The binder covered a surface of the SEA domain of mouse uromodulin-like 1 where helices lie beside β-strands and a short loop, presenting a mixture of aromatic, polar and charged side chains. It was an antibody Fv, and every statement here about its binding is a prediction drawn from a modeled interface, with neither structures nor outcomes measured.

Target sequence: DAQVFQVTIRIMDRNLTEQILDCSSGEFWNFSRQLFHEVQNSFPQAISDLYRQGRLRMQIVSLQAGSLVVTLRLTLQDPDFSVGVHTLTPMLPVLSVSNVFQVDQQRTFVQDWDE

Starting binder: VH: QVQLQQSGPRLVRPSQTLSLTCAISGDSVSSTGASWSWIRQSPSRGLEWLGRTFYFDKWRDDYAVSVKSRITVNPDTSRNQFTLQLNSVTPEDTALYYCARLEGFFYWSGSYFDYWGQGTLVTVSS VL: QSALTQPASVSGSPGQSITISCTGTSSDVVGFEAVSWYQQHPDKAPKVLLYEVSIRPSGVSSRFSGSKSGNTASLTISGLQAEDQADYHCSSDISPTNSVFGGGTKLTVL

Structure prediction before any mutation:
Amino acid sequence: DAQVFQVTIRIMDRNLTEQILDCSSGEFWNFSRQLFHEVQNSFPQAISDLYRQGRLRMQIVSLQAGSLVVTLRLTLQDPDFSVGVHTLTPMLPVLSVSNVFQVDQQRTFVQDWDE
Amino acid sequence: QVQLQQSGPRLVRPSQTLSLTCAISGDSVSSTGASWSWIRQSPSRGLEWLGRTFYFDKWRDDYAVSVKSRITVNPDTSRNQFTLQLNSVTPEDTALYYCARLEGFFYWSGSYFDYWGQGTLVTVSS
Amino acid sequence: QSALTQPASVSGSPGQSITISCTGTSSDVVGFEAVSWYQQHPDKAPKVLLYEVSIRPSGVSSRFSGSKSGNTASLTISGLQAEDQADYHCSSDISPTNSVFGGGTKLTVL
Repeated sequence: DAQVFQVTIRIMDRNLTEQILDCSSGEFWNFSRQLFHEVQNSFPQAISDLYRQGRLRMQIVSLQAGSLVVTLRLTLQDPDFSVGVHTLTPMLPVLSVSNVFQVDQQRTFVQDWDE
Repeated sequence: QVQLQQSGPRLVRPSQTLSLTCAISGDSVSSTGASWSWIRQSPSRGLEWLGRTFYFDKWRDDYAVSVKSRITVNPDTSRNQFTLQLNSVTPEDTALYYCARLEGFFYWSGSYFDYWGQGTLVTVSS
Repeated sequence: QSALTQPASVSGSPGQSITISCTGTSSDVVGFEAVSWYQQHPDKAPKVLLYEVSIRPSGVSSRFSGSKSGNTASLTISGLQAEDQADYHCSSDISPTNSVFGGGTKLTVL
């Protein structure tokens, strides 16, 4: 079974640029790799274990203005324990103290993926 | 279940254009988050990525430097397939050609070729 | 010439562990942290074993593991079995717009 969540991150020290919207650019490449690394490092241990087992994938689905607002789609495949929004919310305070991005905690959140 | 089915000629004369087709079932060529590649293999060079096409807000392509002047990879959304055209071939282009889906493309946390076609051995010879 | 260097061949006996290396040859191997490994049996298309250096997709045996130190990634196969006799390829993106494969390694199970 697949479970899907949305993580929305507001990053105050980045801006929406034509280069960051261009997936073939070095700017997008560097940003996306840093972003995925910071998000992966913010996971609680059980979620981090799923990622290392290949049971969690992350996808950038939108980049919007507001300094920079990133929407991620997290897909969890066949977890062997109960996973919900509450399982993921411990990642939020860790993201808020990132040394790579200035994250706006009040505009950063996790929710179930709605179609 | 995604499947990639290749078709095209197995013999091409030097200086002509090599054309191959990869038909997709179980996914869409316009699917966001995947890209569609051609890869060839020969005993002397091993696996060699040639190029790709993908859709993200518009159609995009990337080509290996070694073939960039001669290659085109085109999607066909109406037939749900993508094609390889390699111009001005020489015997050095003789290889086993694969199409493949690259999963976990730029917008994903990791990428790998998860589905491959069956392979088409193309010989370039007079 | 490939930007990723692999040994041409390695061998091992059943039950042993073996390691195959993949070394980036220049600073042009940007994103070497995203190394993938593929297994290819004769007359078959390659099949992914690992991506992002060490992550196994669903369905891949835990006997396959990966690591990276500096500019060299390694694939380790533990508890070697006859079915592991195959060619092994590493892959990485060398830029935002290009992927590359290593030259391949033939594993012989003695």

Binder residues carry the prefix H: (heavy chain) or L: (light chain) and are numbered sequentially along each chain; target residues have no prefix. In the starting design, which served as the first baseline, CDR-H3 reached from Cys23 and Phe28 to the strand spanning Arg57 to Ile60, while CDR-L3 rested against Trp29.

The first mutant combined H:E103F with L:Y51L. H:Glu103 had formed a salt bridge with Arg57, while the framework residue L:Tyr51 only grazed Gly54 and Arg57. The calculation strongly disfavored the pair and gave no reliable binding geometry. Removing the charge partner of Arg57 was a plausible cause, although neither mutation was tested alone.

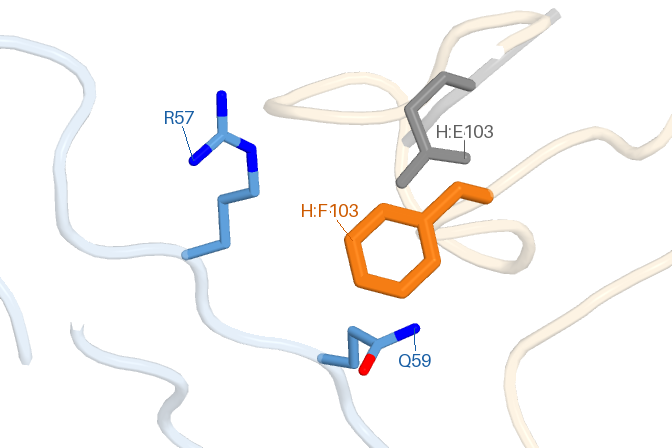
H:E103F near Arg57 and Gln59, with the old side chain gray, the new one orange and target residues blue. Throughout, dashed lines are the polar contacts of just the one model drawn; only those that persist from model to model count as bonds in the text.

H:G104W, H:Y107I and H:Y112W all fell in CDR-H3. H:Tyr107 had packed against Cys23, Phe28 and Ile60, sharing a backbone hydrogen bond with Ile60; H:Gly104 had brushed Arg57, and H:Tyr112 had no lasting contact. By the model, this mutant was far less likely to bind. It could not be placed with confidence, perhaps because the tryptophans crowded the loop or isoleucine replaced the ring poorly.

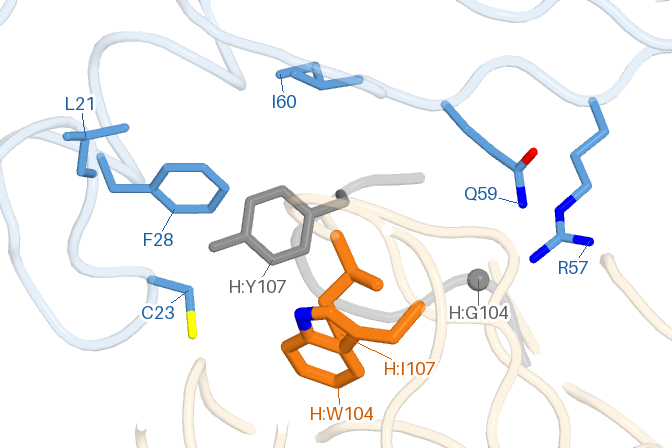
H:Y107I and H:G104W with Cys23, Phe28, Arg57 and Ile60.

L:P96Q replaced a CDR-L3 proline lying against Ser24, Ser25 and Trp29. The calculation was essentially indifferent. Glutamine touched Ser25, Gly26 and Trp29, suggesting that this patch did not require a rigid proline.

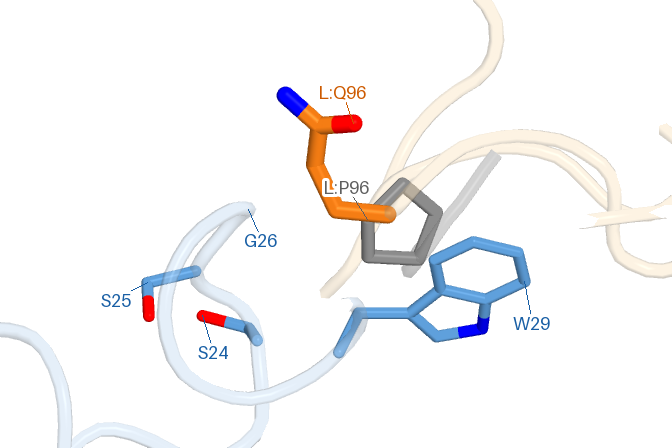
L:P96Q beside Ser24, Ser25, Gly26 and Trp29.

H:Y107H changed the tyrosine again, together with H:S109V and L:D93F. H:Ser109 had touched Phe36 and hydrogen-bonded to the Met58 backbone, and L:Asp93 had rested on Trp29. The combination was slightly disfavored by the calculation. The binder shifted: valine kept Phe36 and phenylalanine kept Trp29, but histidine found no steady partner. New contacts from CDR-H1 and CDR-H2 may have partly offset the lost bonds to Met58 and Ile60.

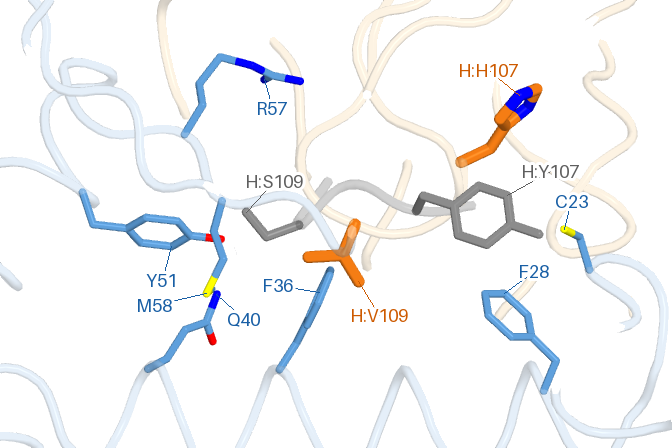
H:S109V and H:Y107H with Cys23, Phe28, Phe36 and Met58.

L:D93V changed only the aspartate beside Trp29. The mutant was about as likely to bind as the baseline, by the model. Valine made no lasting contact, and the binder moved, losing its salt bridges to Asp22 and Arg57 while H:Thr32 reached Val61 and Arg73. The losses and gains apparently balanced.

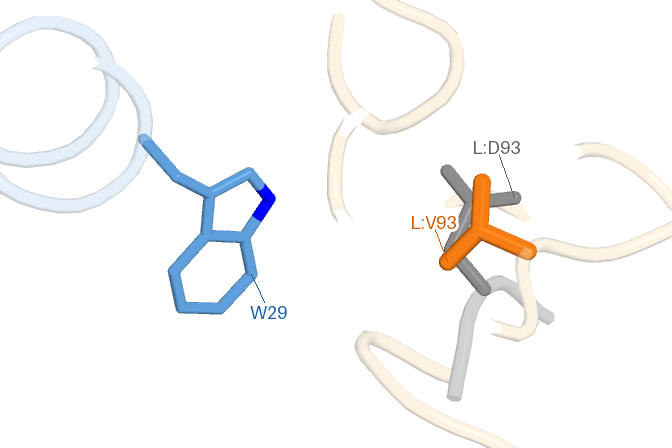
L:D93V and Trp29.

H:Y107E, paired with L:P96Q, put a carboxylate where the tyrosine had met Cys23, Phe28 and Ile60. The calculation disfavored this heavily, leaving the binding geometry uncertain. Because L:P96Q alone had been neutral, the likely culprit was glutamate, whose charge would be costly to bury among nonpolar groups.

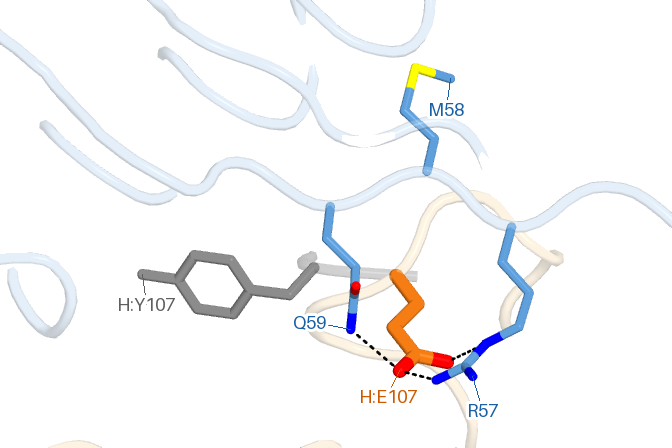
H:Y107E with Arg57, Met58 and Gln59, the old binder superimposed on the new pose.

L:V30E, L:A34L and L:S95G altered little-used light-chain positions: L:Val30 had grazed Trp29, and the others had no steady contact. This mutant was favored by the calculation and became the baseline. L:Glu30 formed a salt bridge with Arg33, L:Gly95 brushed Trp29, and L:Leu34 had no steady partner. The binder also shifted, with H:Tyr107 leaving Ile60 and meeting Trp29, and H:Phe56 gaining Leu63. The gain may have reflected this new seating, and no single mutation could be credited.

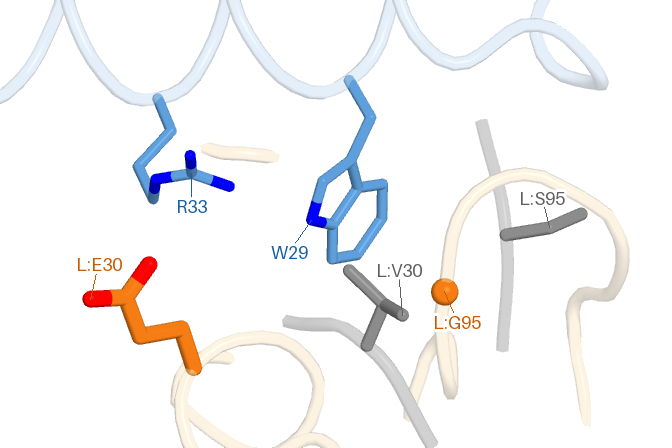
L:V30E and L:S95G with Trp29 and Arg33, the old binder superimposed on the new pose.

H:F56I, H:G104R and L:E52H came next. H:Phe56, in CDR-H2, had lain against Leu21, Val61, Ser62 and Leu63; H:Gly104 had grazed Gln59, and L:Glu52 had hydrogen-bonded to the target's Tyr51. Binding became much less likely, by the model, and no dependable arrangement emerged. Reduced packing, a lost hydrogen bond or an arginine near Arg57 could each have contributed.

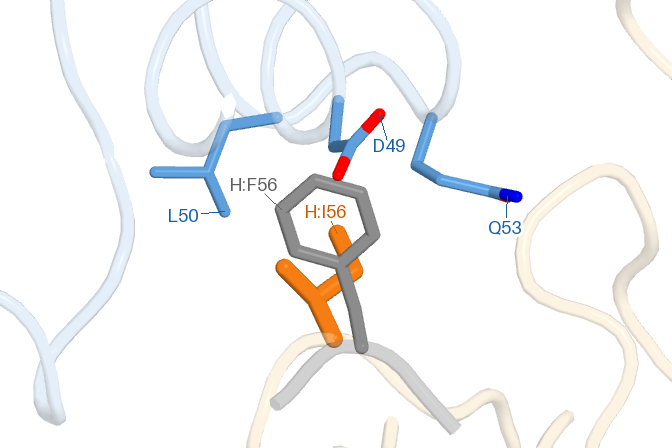
H:F56I with Asp49, Leu50 and Gln53, the old binder superimposed on the new pose.

H:F56R altered only that phenylalanine between Leu21 and Leu63. It was strongly disfavored by the calculation, which could not place the binder reliably. A flexible, charged side chain probably suited this leucine-lined patch much less than an aromatic ring.

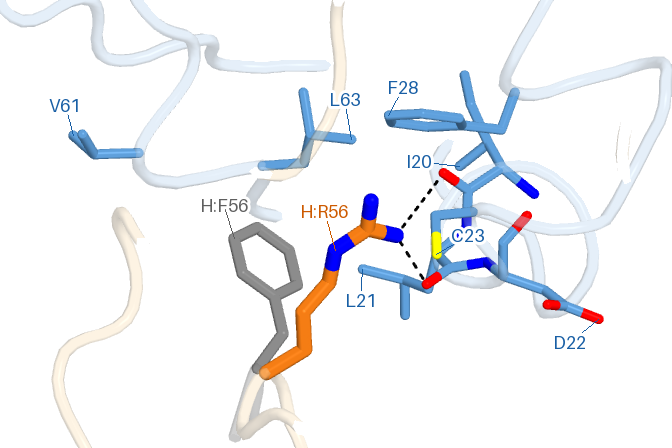
H:F56R among Leu21, Phe28, Val61 and Leu63.

L:E30N exchanged the glutamate paired with Arg33 for a shorter, neutral amide. The calculation showed no real preference, and glutamate was retained. Asparagine lost the contact, while the heavy chain gained packing on Leu21, Cys23 and Phe28. The salt bridge thus seemed dispensable, or readily compensated.

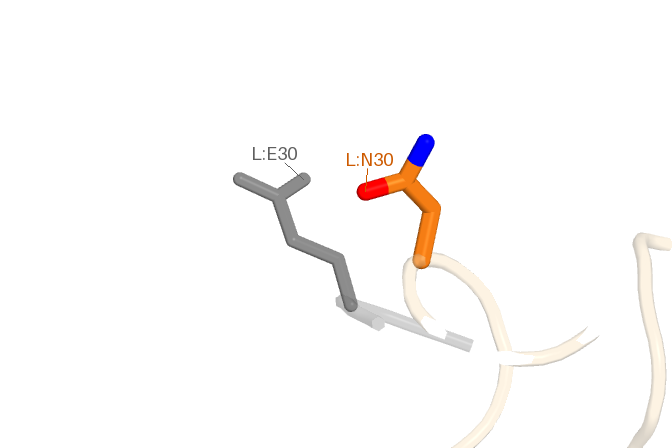
L:E30N, the old binder superimposed on the new pose, with no target residue near enough to draw.

H:G33L and L:D93I replaced a CDR-H1 glycine that had skimmed Gln59 and the aspartate on Trp29. By the model, the double mutant was more likely to bind, and it became the baseline. H:Leu33 leaned on Arg73 and hydrogen-bonded through its backbone to Gln59, while L:Ile93 kept Trp29. Added nonpolar contact may have helped at either site, although the earlier valine suggested that hydrophobicity at L:93 was not sufficient.

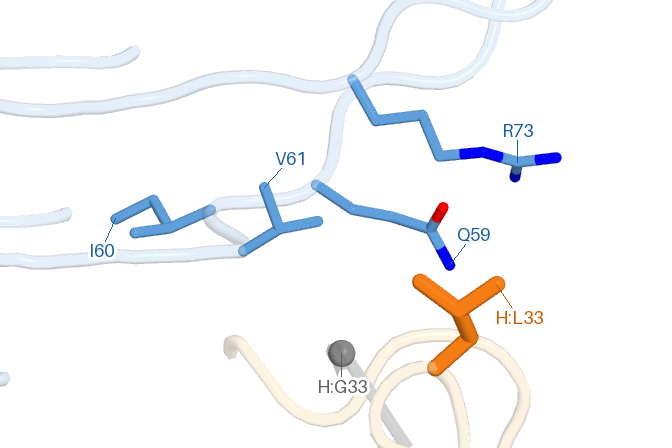
H:G33L with Gln59, Ile60, Val61 and Arg73.

H:L33G removed that leucine from Arg73, while L:I55M changed a CDR-L2 isoleucine resting on the target's Tyr51. The calculation disfavored the pair by a wide margin and yielded no trustworthy complex. Since earlier baselines had tolerated glycine, the more flexible methionine may have shared the blame.

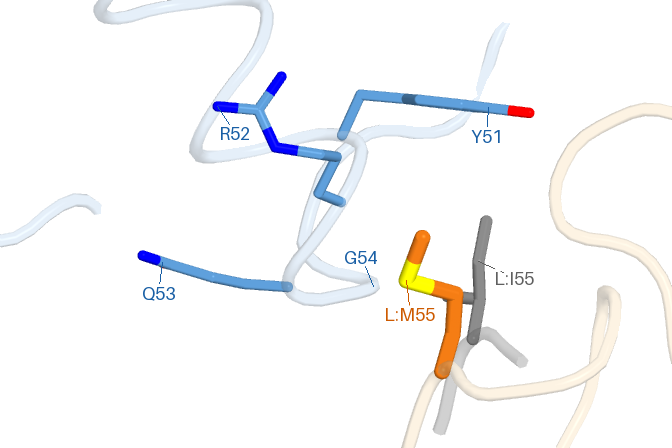
L:I55M beside the target's Tyr51, Arg52, Gln53 and Gly54.

L:E33Y replaced another CDR-L1 glutamate that had formed a salt bridge with Arg33. This mutant was probably less likely to bind, by the model. Tyrosine lay against Arg33 without pairing its charge, and H:Arg101 came close to the similarly charged Arg57, so any penalty may have been electrostatic.

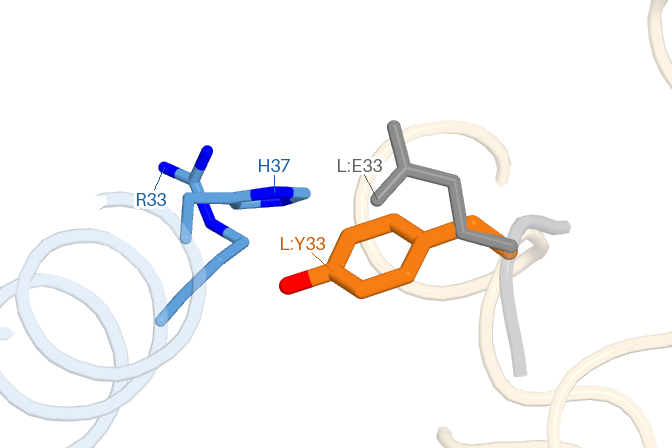
L:E33Y with Arg33 and His37.

H:F106D was joined by L:P96I. The phenylalanine had touched Phe28 and Ile60, and the proline Ser24 and Ser25. The calculation favored the pair, and both entered the baseline. H:Asp106 lay against Phe28 and Phe36, H:Phe105 gained Phe28, and L:Ile96 covered Ser25, Gly26 and Trp29. These contacts did not readily explain an aspartate among aromatic rings; the benefit may have come from the neighboring phenylalanine or the isoleucine.

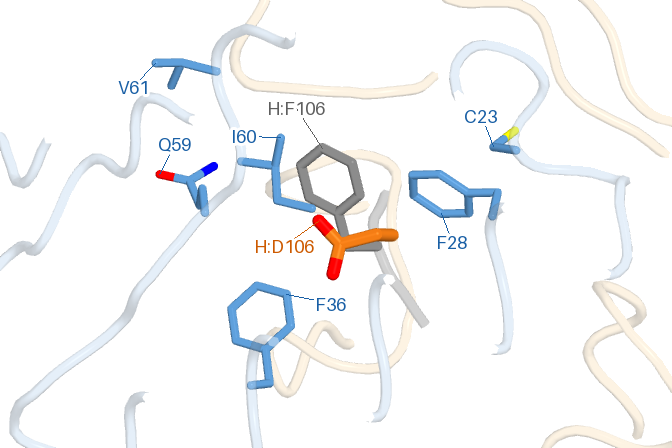
H:F106D with Cys23, Phe28, Phe36 and Ile60.

H:Y112V shortened a CDR-H3 tyrosine that had by then settled against Arg57. The model rated the mutant far less likely to bind and found no convincing placement. A small, branched valine presumably could not replace the broad face that a ring offers to arginine.

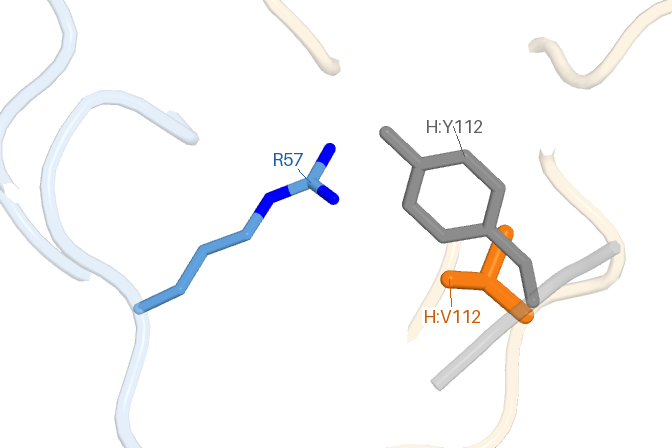
H:Y112V and Arg57.

H:F56R returned alongside H:R60L. The phenylalanine had spanned Leu21 and Ile60 through Leu63, and H:Arg60 had touched Leu21 and hydrogen-bonded to its backbone. The pair was sharply disfavored by the calculation, with no well-defined complex. H:F56R had done similar damage alone, so the effect of H:R60L remained unknown.

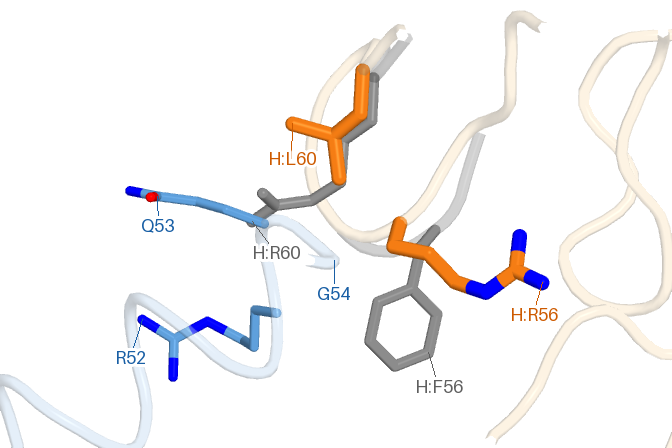
H:F56R and H:R60L with Arg52, Gln53 and Gly54, the old binder superimposed on the new pose.

H:E103D trimmed one methylene from the glutamate paired with Arg57. The calculation slightly favored it, making it the baseline. Aspartate kept the salt bridge and added hydrogen bonds to Gln59 and, through its backbone, to Arg57; H:Asp106 also bonded to Ser32. The shorter acid probably let the loop fit the strand more closely.

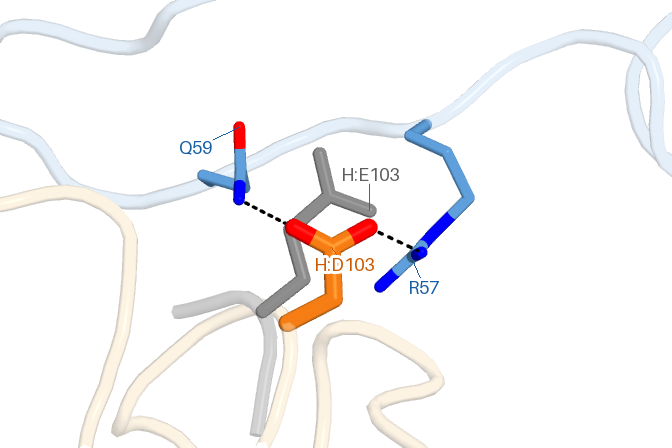
H:E103D with Arg57 and Gln59.

This mutant was the best design overall and, by the model, far more likely to bind than the start. It carried H:G33L, H:E103D, H:F106D, L:V30E, L:A34L, L:D93I, L:S95G and L:P96I, and its interface was predicted with confidence.

Final binder: VH: QVQLQQSGPRLVRPSQTLSLTCAISGDSVSSTLASWSWIRQSPSRGLEWLGRTFYFDKWRDDYAVSVKSRITVNPDTSRNQFTLQLNSVTPEDTALYYCARLDGFDYWSGSYFDYWGQGTLVTVSS VL: QSALTQPASVSGSPGQSITISCTGTSSDVEGFELVSWYQQHPDKAPKVLLYEVSIRPSGVSSRFSGSKSGNTASLTISGLQAEDQADYHCSSIIGITNSVFGGGTKLTVL

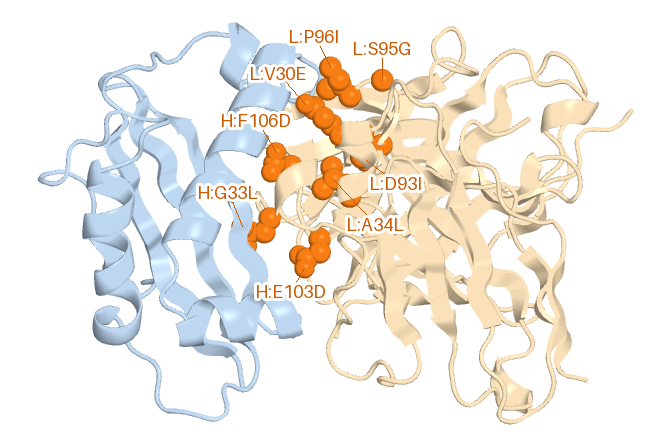
The final complex, with the target pale blue, the binder pale orange and the mutated side chains as orange spheres.

Along the target's strands, the predictions favored an acid at H:103 facing Arg57, with aspartate slightly ahead, and an aromatic ring at H:56 against Leu21 and Leu63. They also favored keeping H:Tyr112, although it was not among the final contacts. Around Trp29, the favored designs offered H:Tyr107, H:Trp108 and aliphatic residues at L:34, L:93 and L:96, while H:Leu33 met Arg73 and L:Ile55 met Tyr51; their individual contributions were not isolated. Near Arg33 and His37, glutamate was probably preferable at L:33 but optional at L:30. The clearest changes to avoid, by the calculation, were arginine at H:56 and valine at H:112, and every combination that removed H:Tyr107 or the charge at H:103 was also disfavored.